Biochemist: What is the target, and where does the binder sit?

Structural biologist: It is an archaeal phosphopantetheine adenylyltransferase, an enzyme of coenzyme A biosynthesis. A helical minibinder of 91 residues lies against a site made of a helix, neighbouring strands and loops.

Biochemist: The target sequence is: MRVCTGGTFDPLHDGHKVLIRKAFEVAGQNGRVTIGLTSDSFATSHHYYKLLSYGERKRNLLGFLSEEGCSSSRYEIVELNDPWGPSLTEDFDAIVVSPETFKSALILNKKRKEKGLKPIKVIGIPLINAEDGKPICSTRIYKKEIDKHGKVLPKKLN

The starting binder is: MSNLEKIIEIAKKAVEVFKEFAKEKGVDPDEAEKTLNKLLFIIFQLENKVSVKQTANYFVAVIRDHLEEYGDYGPLTELAKEIEEEVKKLQ

Co-folded model of the target and the binder:
């Protein structure tokens, strides 16, 4: 399968790792993943805080892909100057989205329909369970019920 | 309608009420936008029957996090309770 996903990836964190892992899972062992990485100009226009350069963000992303054991034959990284990149015109079997990219994927399929193209299947990243089987969420981390990795913390003050 | 369909209906109402809550409580516009997108994503996962009970509980957790941070808001609190009640019926 041919799968796409994308983002700014700055800084690269556990949420981005989930997104990328899901894309490779959906692609399957013989599939390919196209990872859209926002250009400096596009990323800056959508953030008002300092970002790492495209080159730095790409290096960090490549480092993660290497650590995951992803062969360079299994993926490509493409620069994005818009939210959709090659997904506007090329045939992908699926697009993998986070909460942050979900709306853009719906707009993508509307734009593809306007061009007479088939919709790309939208697949959301999984909910990540904490050690106790309940979802990891910001409230639980903030309340110190779990850490950022979902480990249940010792009895805490309420 | 099914319990899942009812949960989705209530969640969609909660999205609209959250917009009102965010304005009333003065939630930062960027935070409110990010939260709305997250809630809509969760509804999408419910519509695709992705781990329905866990997904619905996550929706409620996002709502209750904001109620705790910014203060109670009756209409939103009631919708969260309604979802919790319907989730119990999924067993």
């Amino acid at each position: 399968m041919r799968v796409c996903t994308g983002g700014t990836f700055d800084p690269l964190h556990d949420g981005h790792k989930v997104l990328i892992r899901k894309a490779f899972e959906v692609a399957g062992q013989n599939g390919r993943v196209t990872i859209g990485l926002t250009s400096d100009s596009f990323a800056t226009s959508h953030h008002y805080y300092k970002l790492l350069s495209y080159g730095e963000r790409k290096r960090n992303l490549l480092g993660f892909l290497s650590e995951e054991g992803c062969s360079s034959s299994r993926y490509e990284i493409v620069e994005l100057n818009d939210p959709w990149g090659p997904s506007l015109t090329e045939d992908f079997d699926a697009i993998v989205v986070s909460p942050e990219t979900f709306k853009s994927a719906l707009i993508l399929n509307k734009k593809r329909k306007e061009k007479g193209l088939k919709p790309i299947k939208v697949i959301g990243i999984p909910l990540i369970n904490a050690e106790d089987g309940k979802p990891i969420c910001s409230t639980r981390i903030y309340k110190k019920e779990i850490d950022k990795h979902g480990k249940v913390l010792p009895k805490k003050l309420n | 309608m099914s319990n899942l369909e009812k949960i989705i209906e209530i969640a969609k109402k909660a999205v609209e009420v959250f917009k009102e809550f965010a304005k009333e409580k003065g939630v930062d516009p960027d935070e409110a936008e990010k939260t709305l997108n997250k809630l809509l994503f969760i509804i999408f996962q419910l519509e695709n029957k992705v781990s329905v009970k866990q997904t619905a509980n996550y929706f409620v957790a996002v709502i209750r996090d904001h109620l705790e941070e910014y203060g109670d808001y009756g209409p939103l609190t009631e919708l969260a309770k309604e979802i919790e009640e319907e989730v119990k019926k999924l067993q």

What kind of evidence do we have?

Structural biologist: Both the structures and the effects on binding are computed, not measured, with each verdict reflecting how a prediction rates the interface.

Biochemist: We compare each trial with the best design so far, the baseline. What happens with D30N, in the binder's second helix?

Structural biologist: D30 hydrogen-bonds to target Y48. The change is predicted to be tolerated, and the baseline stays. N30 has no lasting contact with the target, which suggests that the original bond contributes little.

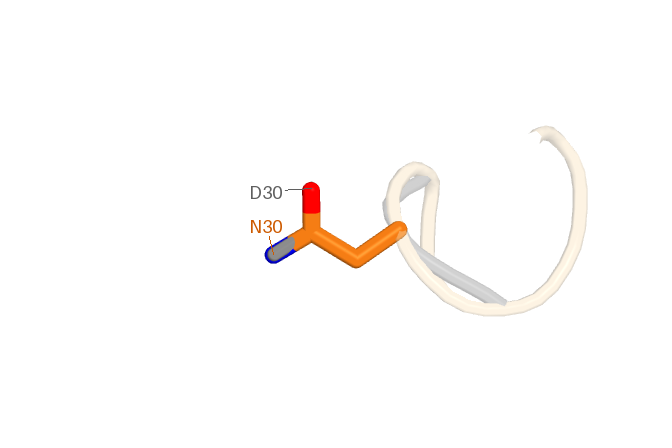
D30N, with the old side chain gray and the new one orange; target residues, blue in other close-ups, are too distant to be drawn. Dashes in these pictures mark polar contacts in a single prediction; a bond that most other predictions lack is treated as absent in the text.

Biochemist: What about Q54F, in the third helix?

Structural biologist: Q54 only grazes target loop residues L127 and N129. The variant is level with the baseline by the score and is not kept. F54 does rest against both residues, but that extra contact brings no evident benefit.

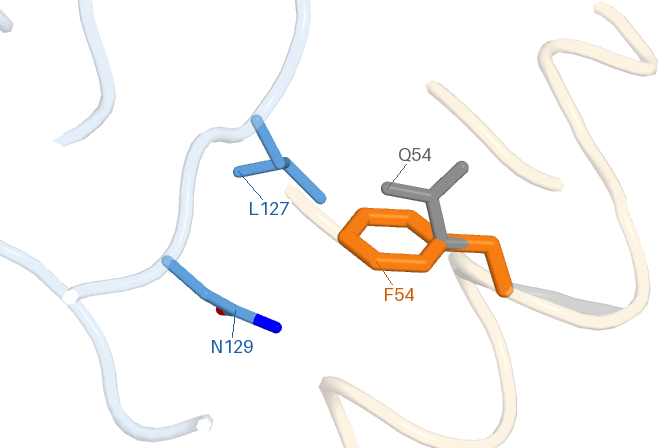
Q54F beside target L127 and N129.

Biochemist: And removing that side chain with Q54G?

Structural biologist: Starting from the same faint contact with target L127 and N129, this is predicted to be tolerated, leaving the baseline as it is. G54 makes no consistent contact. Since a large ring and no side chain fare alike, the interface seems to ask little of this position.

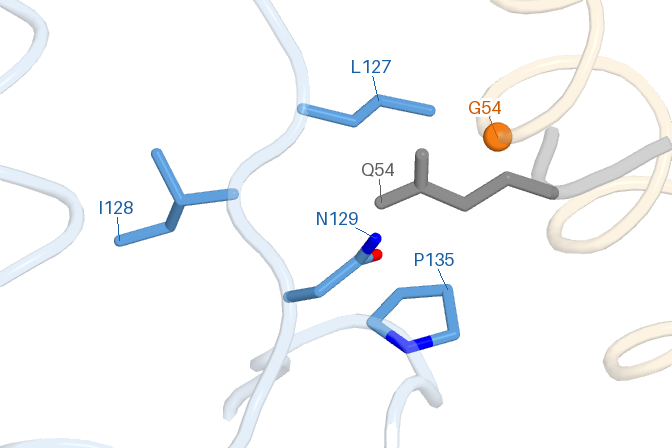
Q54G with target L127, I128, N129 and P135.

Biochemist: How does F41I fare, in the second helix?

Structural biologist: F41 nestles among target S98, P99, F102 and G124, between the helix and a strand. The change is predicted to be severely damaging. The binder no longer has a reliable placement, so I cannot describe new contacts. Isoleucine is hydrophobic too, but its shorter, branched shape probably cannot fill the space of a flat ring.

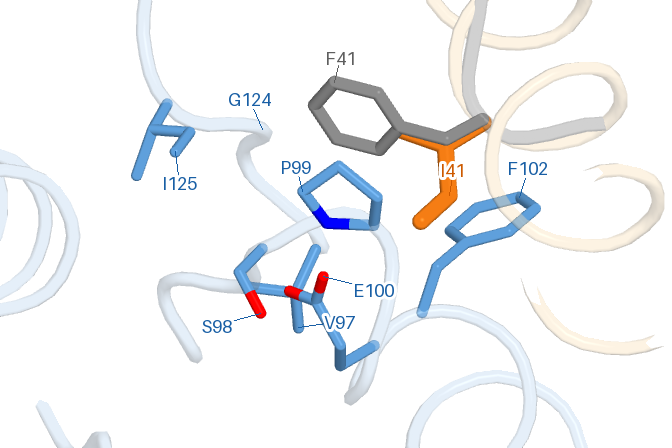
F41I among target residues including S98, P99, F102 and G124.

Biochemist: Suppose F41Y comes together with F44P?

Structural biologist: F41 occupies that same hollow, while F44, a turn along the binder helix, lies against target F102 and V122. The pair is far inferior by the score, and the model cannot dock it with confidence. Proline removes a ring and tends to disrupt helices, making it a plausible culprit, but this trial cannot separate the two changes.

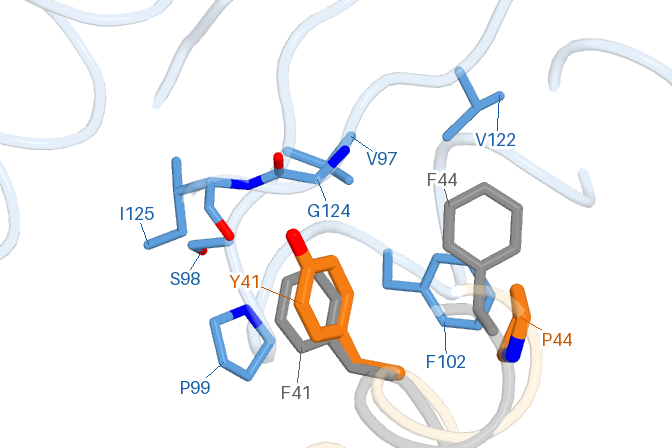
F41Y and F44P with target residues including P99, F102, V122 and G124.

Biochemist: What about combining F41I with Q54F?

Structural biologist: F41 sits against the target patch around P99 and F102, and Q54 brushes the target loop. Together the changes are predicted to be heavily damaging, with no dependable bound arrangement. The single changes point to F41I as the cause, and a ring at position 54 apparently cannot make up for it.

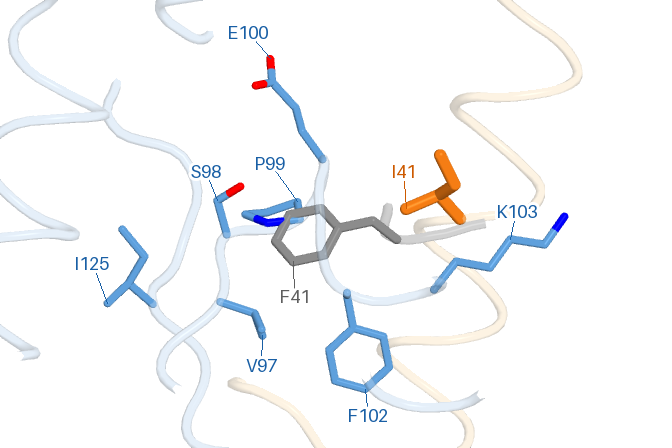
F41I with target residues including V97, S98, P99 and F102.

Biochemist: How about Q45T with Y58F?

Structural biologist: Q45, in the second helix, touches target G124 and hydrogen-bonds to the backbone of I125. Y58, in the third, leans on target L127 and P135. This variant is inferior by the score. F58 preserves the packing, and binder V50 gains contact with target P126, but T45 hardly reaches I125. The lost backbone bond is a likely cost, although neither change is tested alone.

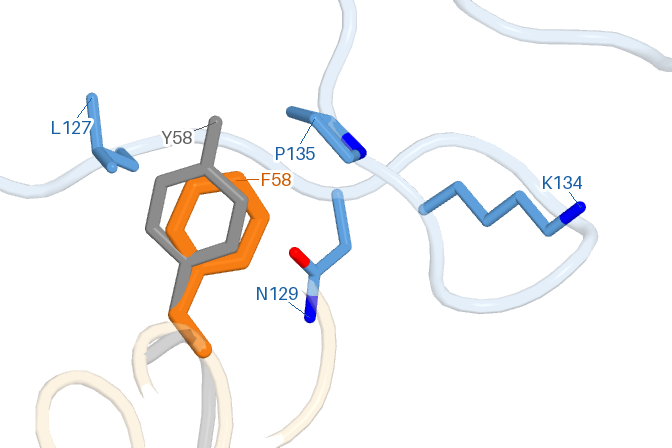
Y58F with target L127, N129, K134 and P135.

Biochemist: What does N37W do, in the second helix?

Structural biologist: N37 makes only glancing contact with target K103. The change is predicted to be strongly advantageous, and this design becomes the baseline. W37 spreads across F102, K103 and L106 on the target helix. Its broad indole ring probably buries nonpolar surface that asparagine leaves uncovered, including the hydrocarbon part of the lysine side chain.

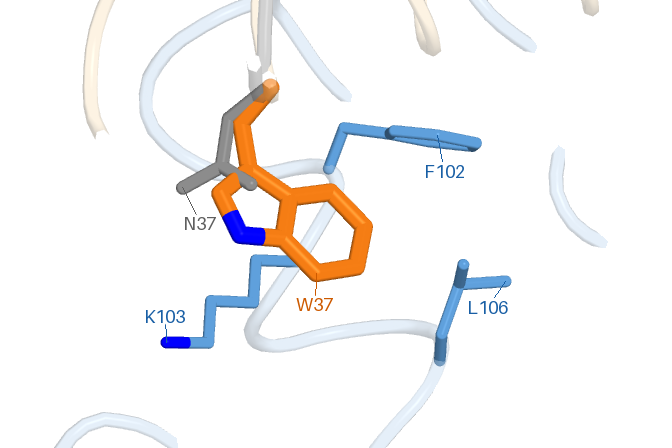
N37W with target F102, K103 and L106.

Biochemist: From there, what follows from W37Q?

Structural biologist: W37 covers target F102, K103 and L106. By the score the replacement is far inferior, so tryptophan stays. Q37 holds on to K103 alone. That supports the idea that reaching the helix is not enough, and that covering its hydrophobic residues is what counts.

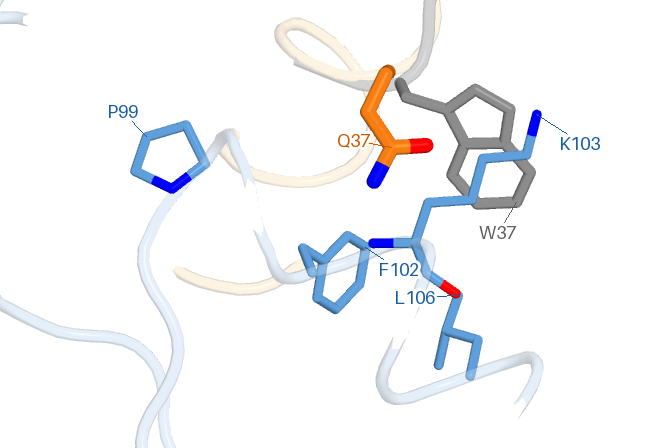
W37Q with target P99, F102, K103 and L106.

Biochemist: And introducing a charge with Q54E?

Structural biologist: In the present baseline, Q54 hydrogen-bonds to the backbone of target L127. The change is predicted to be tolerated but is not carried forward. E54 has no persistent partner, perhaps because glutamate lacks the amide's hydrogen-bond donor. The bond appears dispensable, in keeping with the earlier indifference at this position.

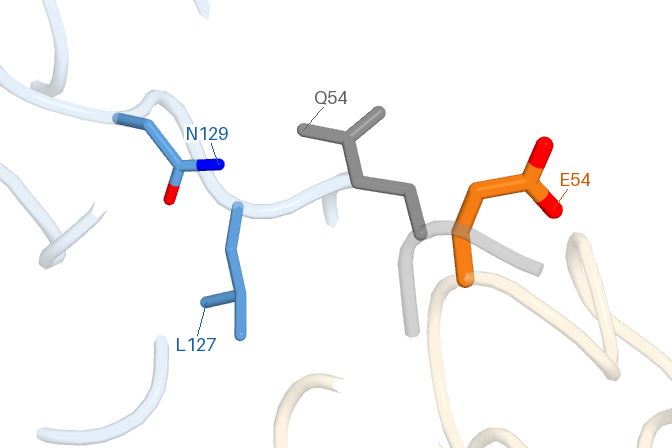
Q54E beside target L127 and N129.

Biochemist: What happens when F44Y accompanies Q54S?

Structural biologist: F44 contacts target F102 and V122, and Q54 has its bond to target L127. The result is comparable by the score, so the baseline holds. Y44 keeps the ring's contacts and adds a hydrogen bond to the V122 backbone, S54 loses steady contact, and binder K38 meets target P99. Either these shifts matter little or they offset one another.

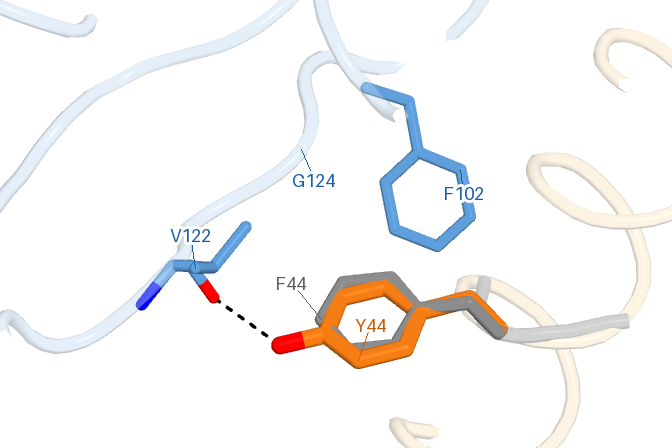
F44Y with target F102, V122 and G124.

Biochemist: What if both rings become aliphatic, with F41I and F44L?

Structural biologist: F41 now touches target V97 and L127 as well as S98, P99, F102 and G124, while F44 rests on target F102 and V122. The combination is predicted to be very damaging, and the binder's position becomes uncertain. F41I alone has that effect in the starting design, so it may suffice here despite W37. We learn little about leucine at 44.

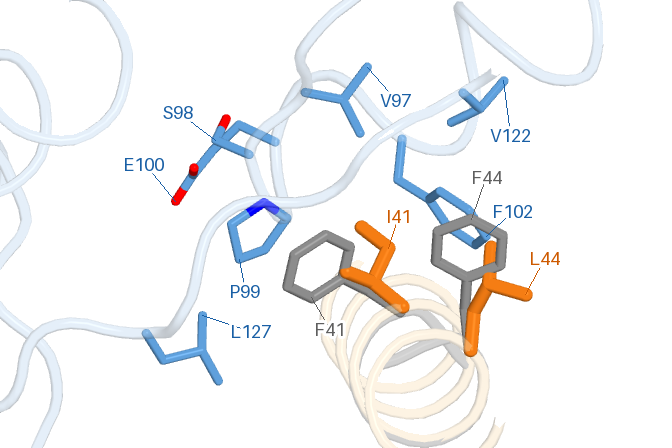
F41I and F44L with target residues including P99, F102, V122 and L127.

Biochemist: How does F41K compare?

Structural biologist: It replaces the same ring, lodged between target P99, F102, G124 and their neighbours. The variant is far inferior by the score, and no trustworthy complex emerges. Lysine would presumably bring a charge into a largely nonpolar hollow while giving up the ring's flat surface.

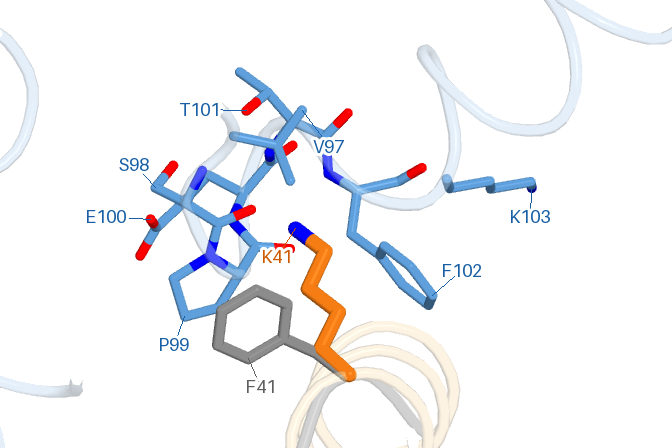
F41K with target residues including V97, S98, P99 and F102.

Biochemist: And the uncharged F41Q?

Structural biologist: The same F41 contacts, from target V97 across to L127, are at stake. This too is predicted to be severely damaging, again without a convincing placement. Charge therefore cannot be the whole explanation. Taken together, isoleucine, lysine and glutamine suggest a need for aromatic size and shape.

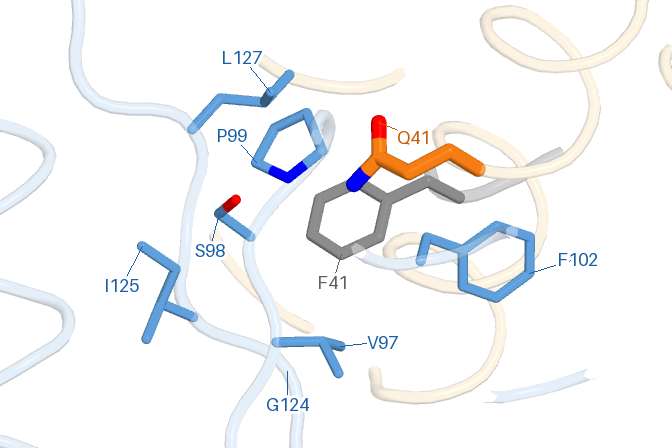
F41Q with target residues including P99, F102, G124 and L127.

Biochemist: What about F41Y paired with Y58L?

Structural biologist: F41 fills its hollow, and Y58 lies on target L127 and P135. The pair is predicted to be damaging, though less so than F41K or F41Q. Y41 retains most of the ring's contacts and hydrogen-bonds to the backbone of target I125, but loses V97. L58 keeps only L127. Binder F44 gains target I123, while binder Q45 loses both its packing and a backbone bond with target G124. An aromatic ring at 41 seems able to preserve the docking, but I cannot assign the penalty to either change.

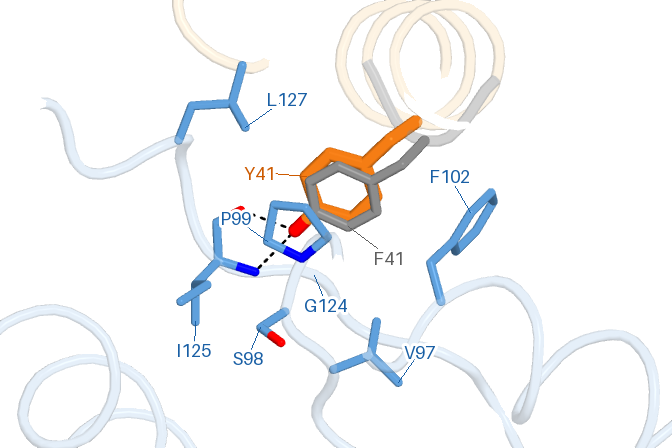
F41Y with target residues including P99, F102, G124 and I125.

Biochemist: How do Q45N and Y58Q fare together?

Structural biologist: Q45 lies against target G124 and bonds to the backbones of G124 and I125; Y58 covers target L127 and P135. The variant is superior by the score and becomes the baseline, with W37 retained. N45 keeps the I125 bond. Q58 gives up P135 but still touches L127, and it hydrogen-bonds to the L127 backbone and to target N129. Binder F41 also gains target I125. Amides may suit the exposed polar groups of this loop, though the credit belongs to the pair.

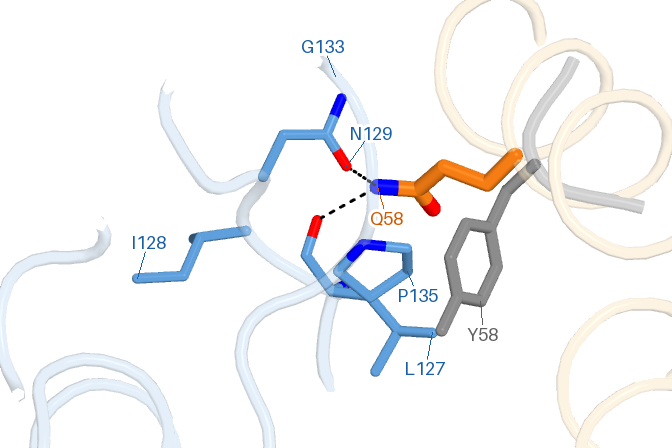
Y58Q with target L127, I128, N129, G133 and P135.

Biochemist: What about I42F, in the second helix?

Structural biologist: I42 rests against target L127. The change is predicted to be advantageous and joins the baseline. F42 touches the same leucine, and binder N45 now meets target G124. The ring may cover L127 more fully or settle the helix better, but its unchanged partner leaves the reason unclear.

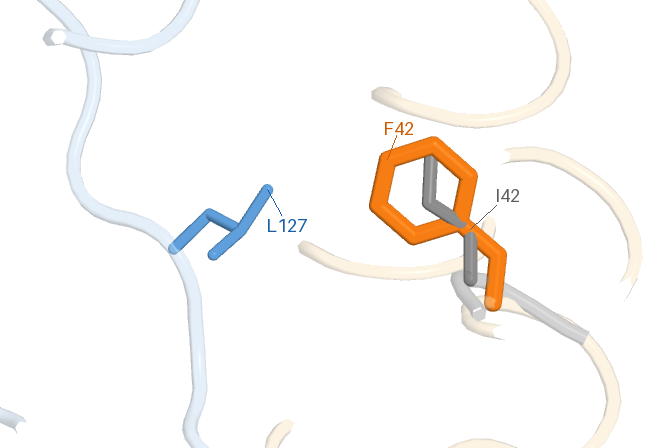
I42F beside target L127.

Biochemist: And F44Y on its own, in this baseline?

Structural biologist: F44 still sits on target F102 and V122. Tyrosine is predicted to be tolerated, with no clear gain, so phenylalanine stays. As before, Y44 keeps both contacts and bonds to the V122 backbone, and binder K38 reaches target P99. The new bond may merely repay the cost of taking the hydroxyl out of water.

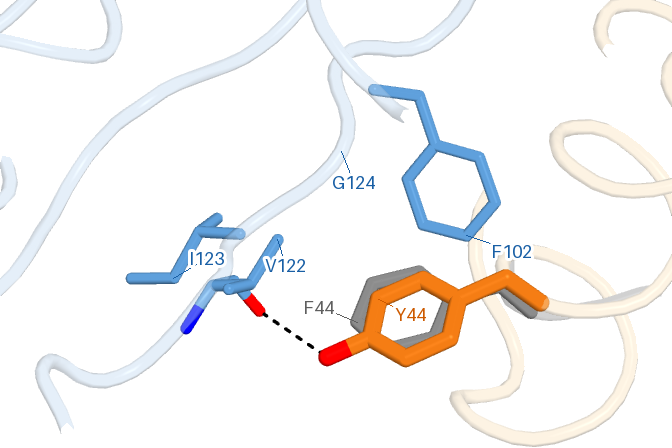
F44Y with target F102, V122, I123 and G124.

Biochemist: Which design ranks highest overall?

Structural biologist: The one carrying N37W, I42F, Q45N and Y58Q. It is far superior to the start by the score, and its interface is predicted with confidence. Its sequence is: MSNLEKIIEIAKKAVEVFKEFAKEKGVDPDEAEKTLWKLLFFIFNLENKVSVKQTANQFVAVIRDHLEEYGDYGPLTELAKEIEEEVKKLQ

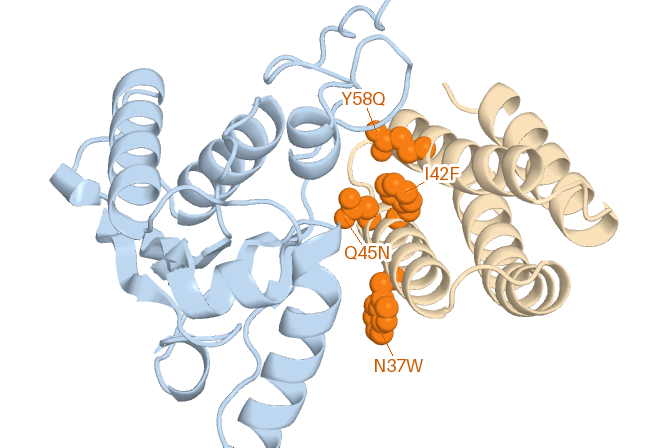
The whole final complex, with the target pale blue, the binder pale orange and the side chains that differ from the start as orange spheres.

Biochemist: So what does this target want from a binder?

Structural biologist: The predictions favor an aromatic face on the binder's second helix. At its centre, F41 fits between the target's helix and strand. W37 covers target F102, K103 and L106, F42 lies on target L127, and either phenylalanine or tyrosine at 44 meets target F102 and V122.

Along the target loop they favor the amide pair N45 and Q58, which bond to the backbones of I125 and L127 and to N129. The final model also has a salt bridge from binder E33 to target K103, and binder V50 against target P126, though no trial changes either position. Binder positions 30 and 54 accept the replacements tried, so an extra contact or hydrogen bond need not improve predicted binding.

The predictions argue most strongly against losing the ring at 41 or putting a small polar side chain at 37. Proline at 44, threonine at 45, and tyrosine at 41 with leucine at 58 also look best avoided, although that evidence comes only from paired changes.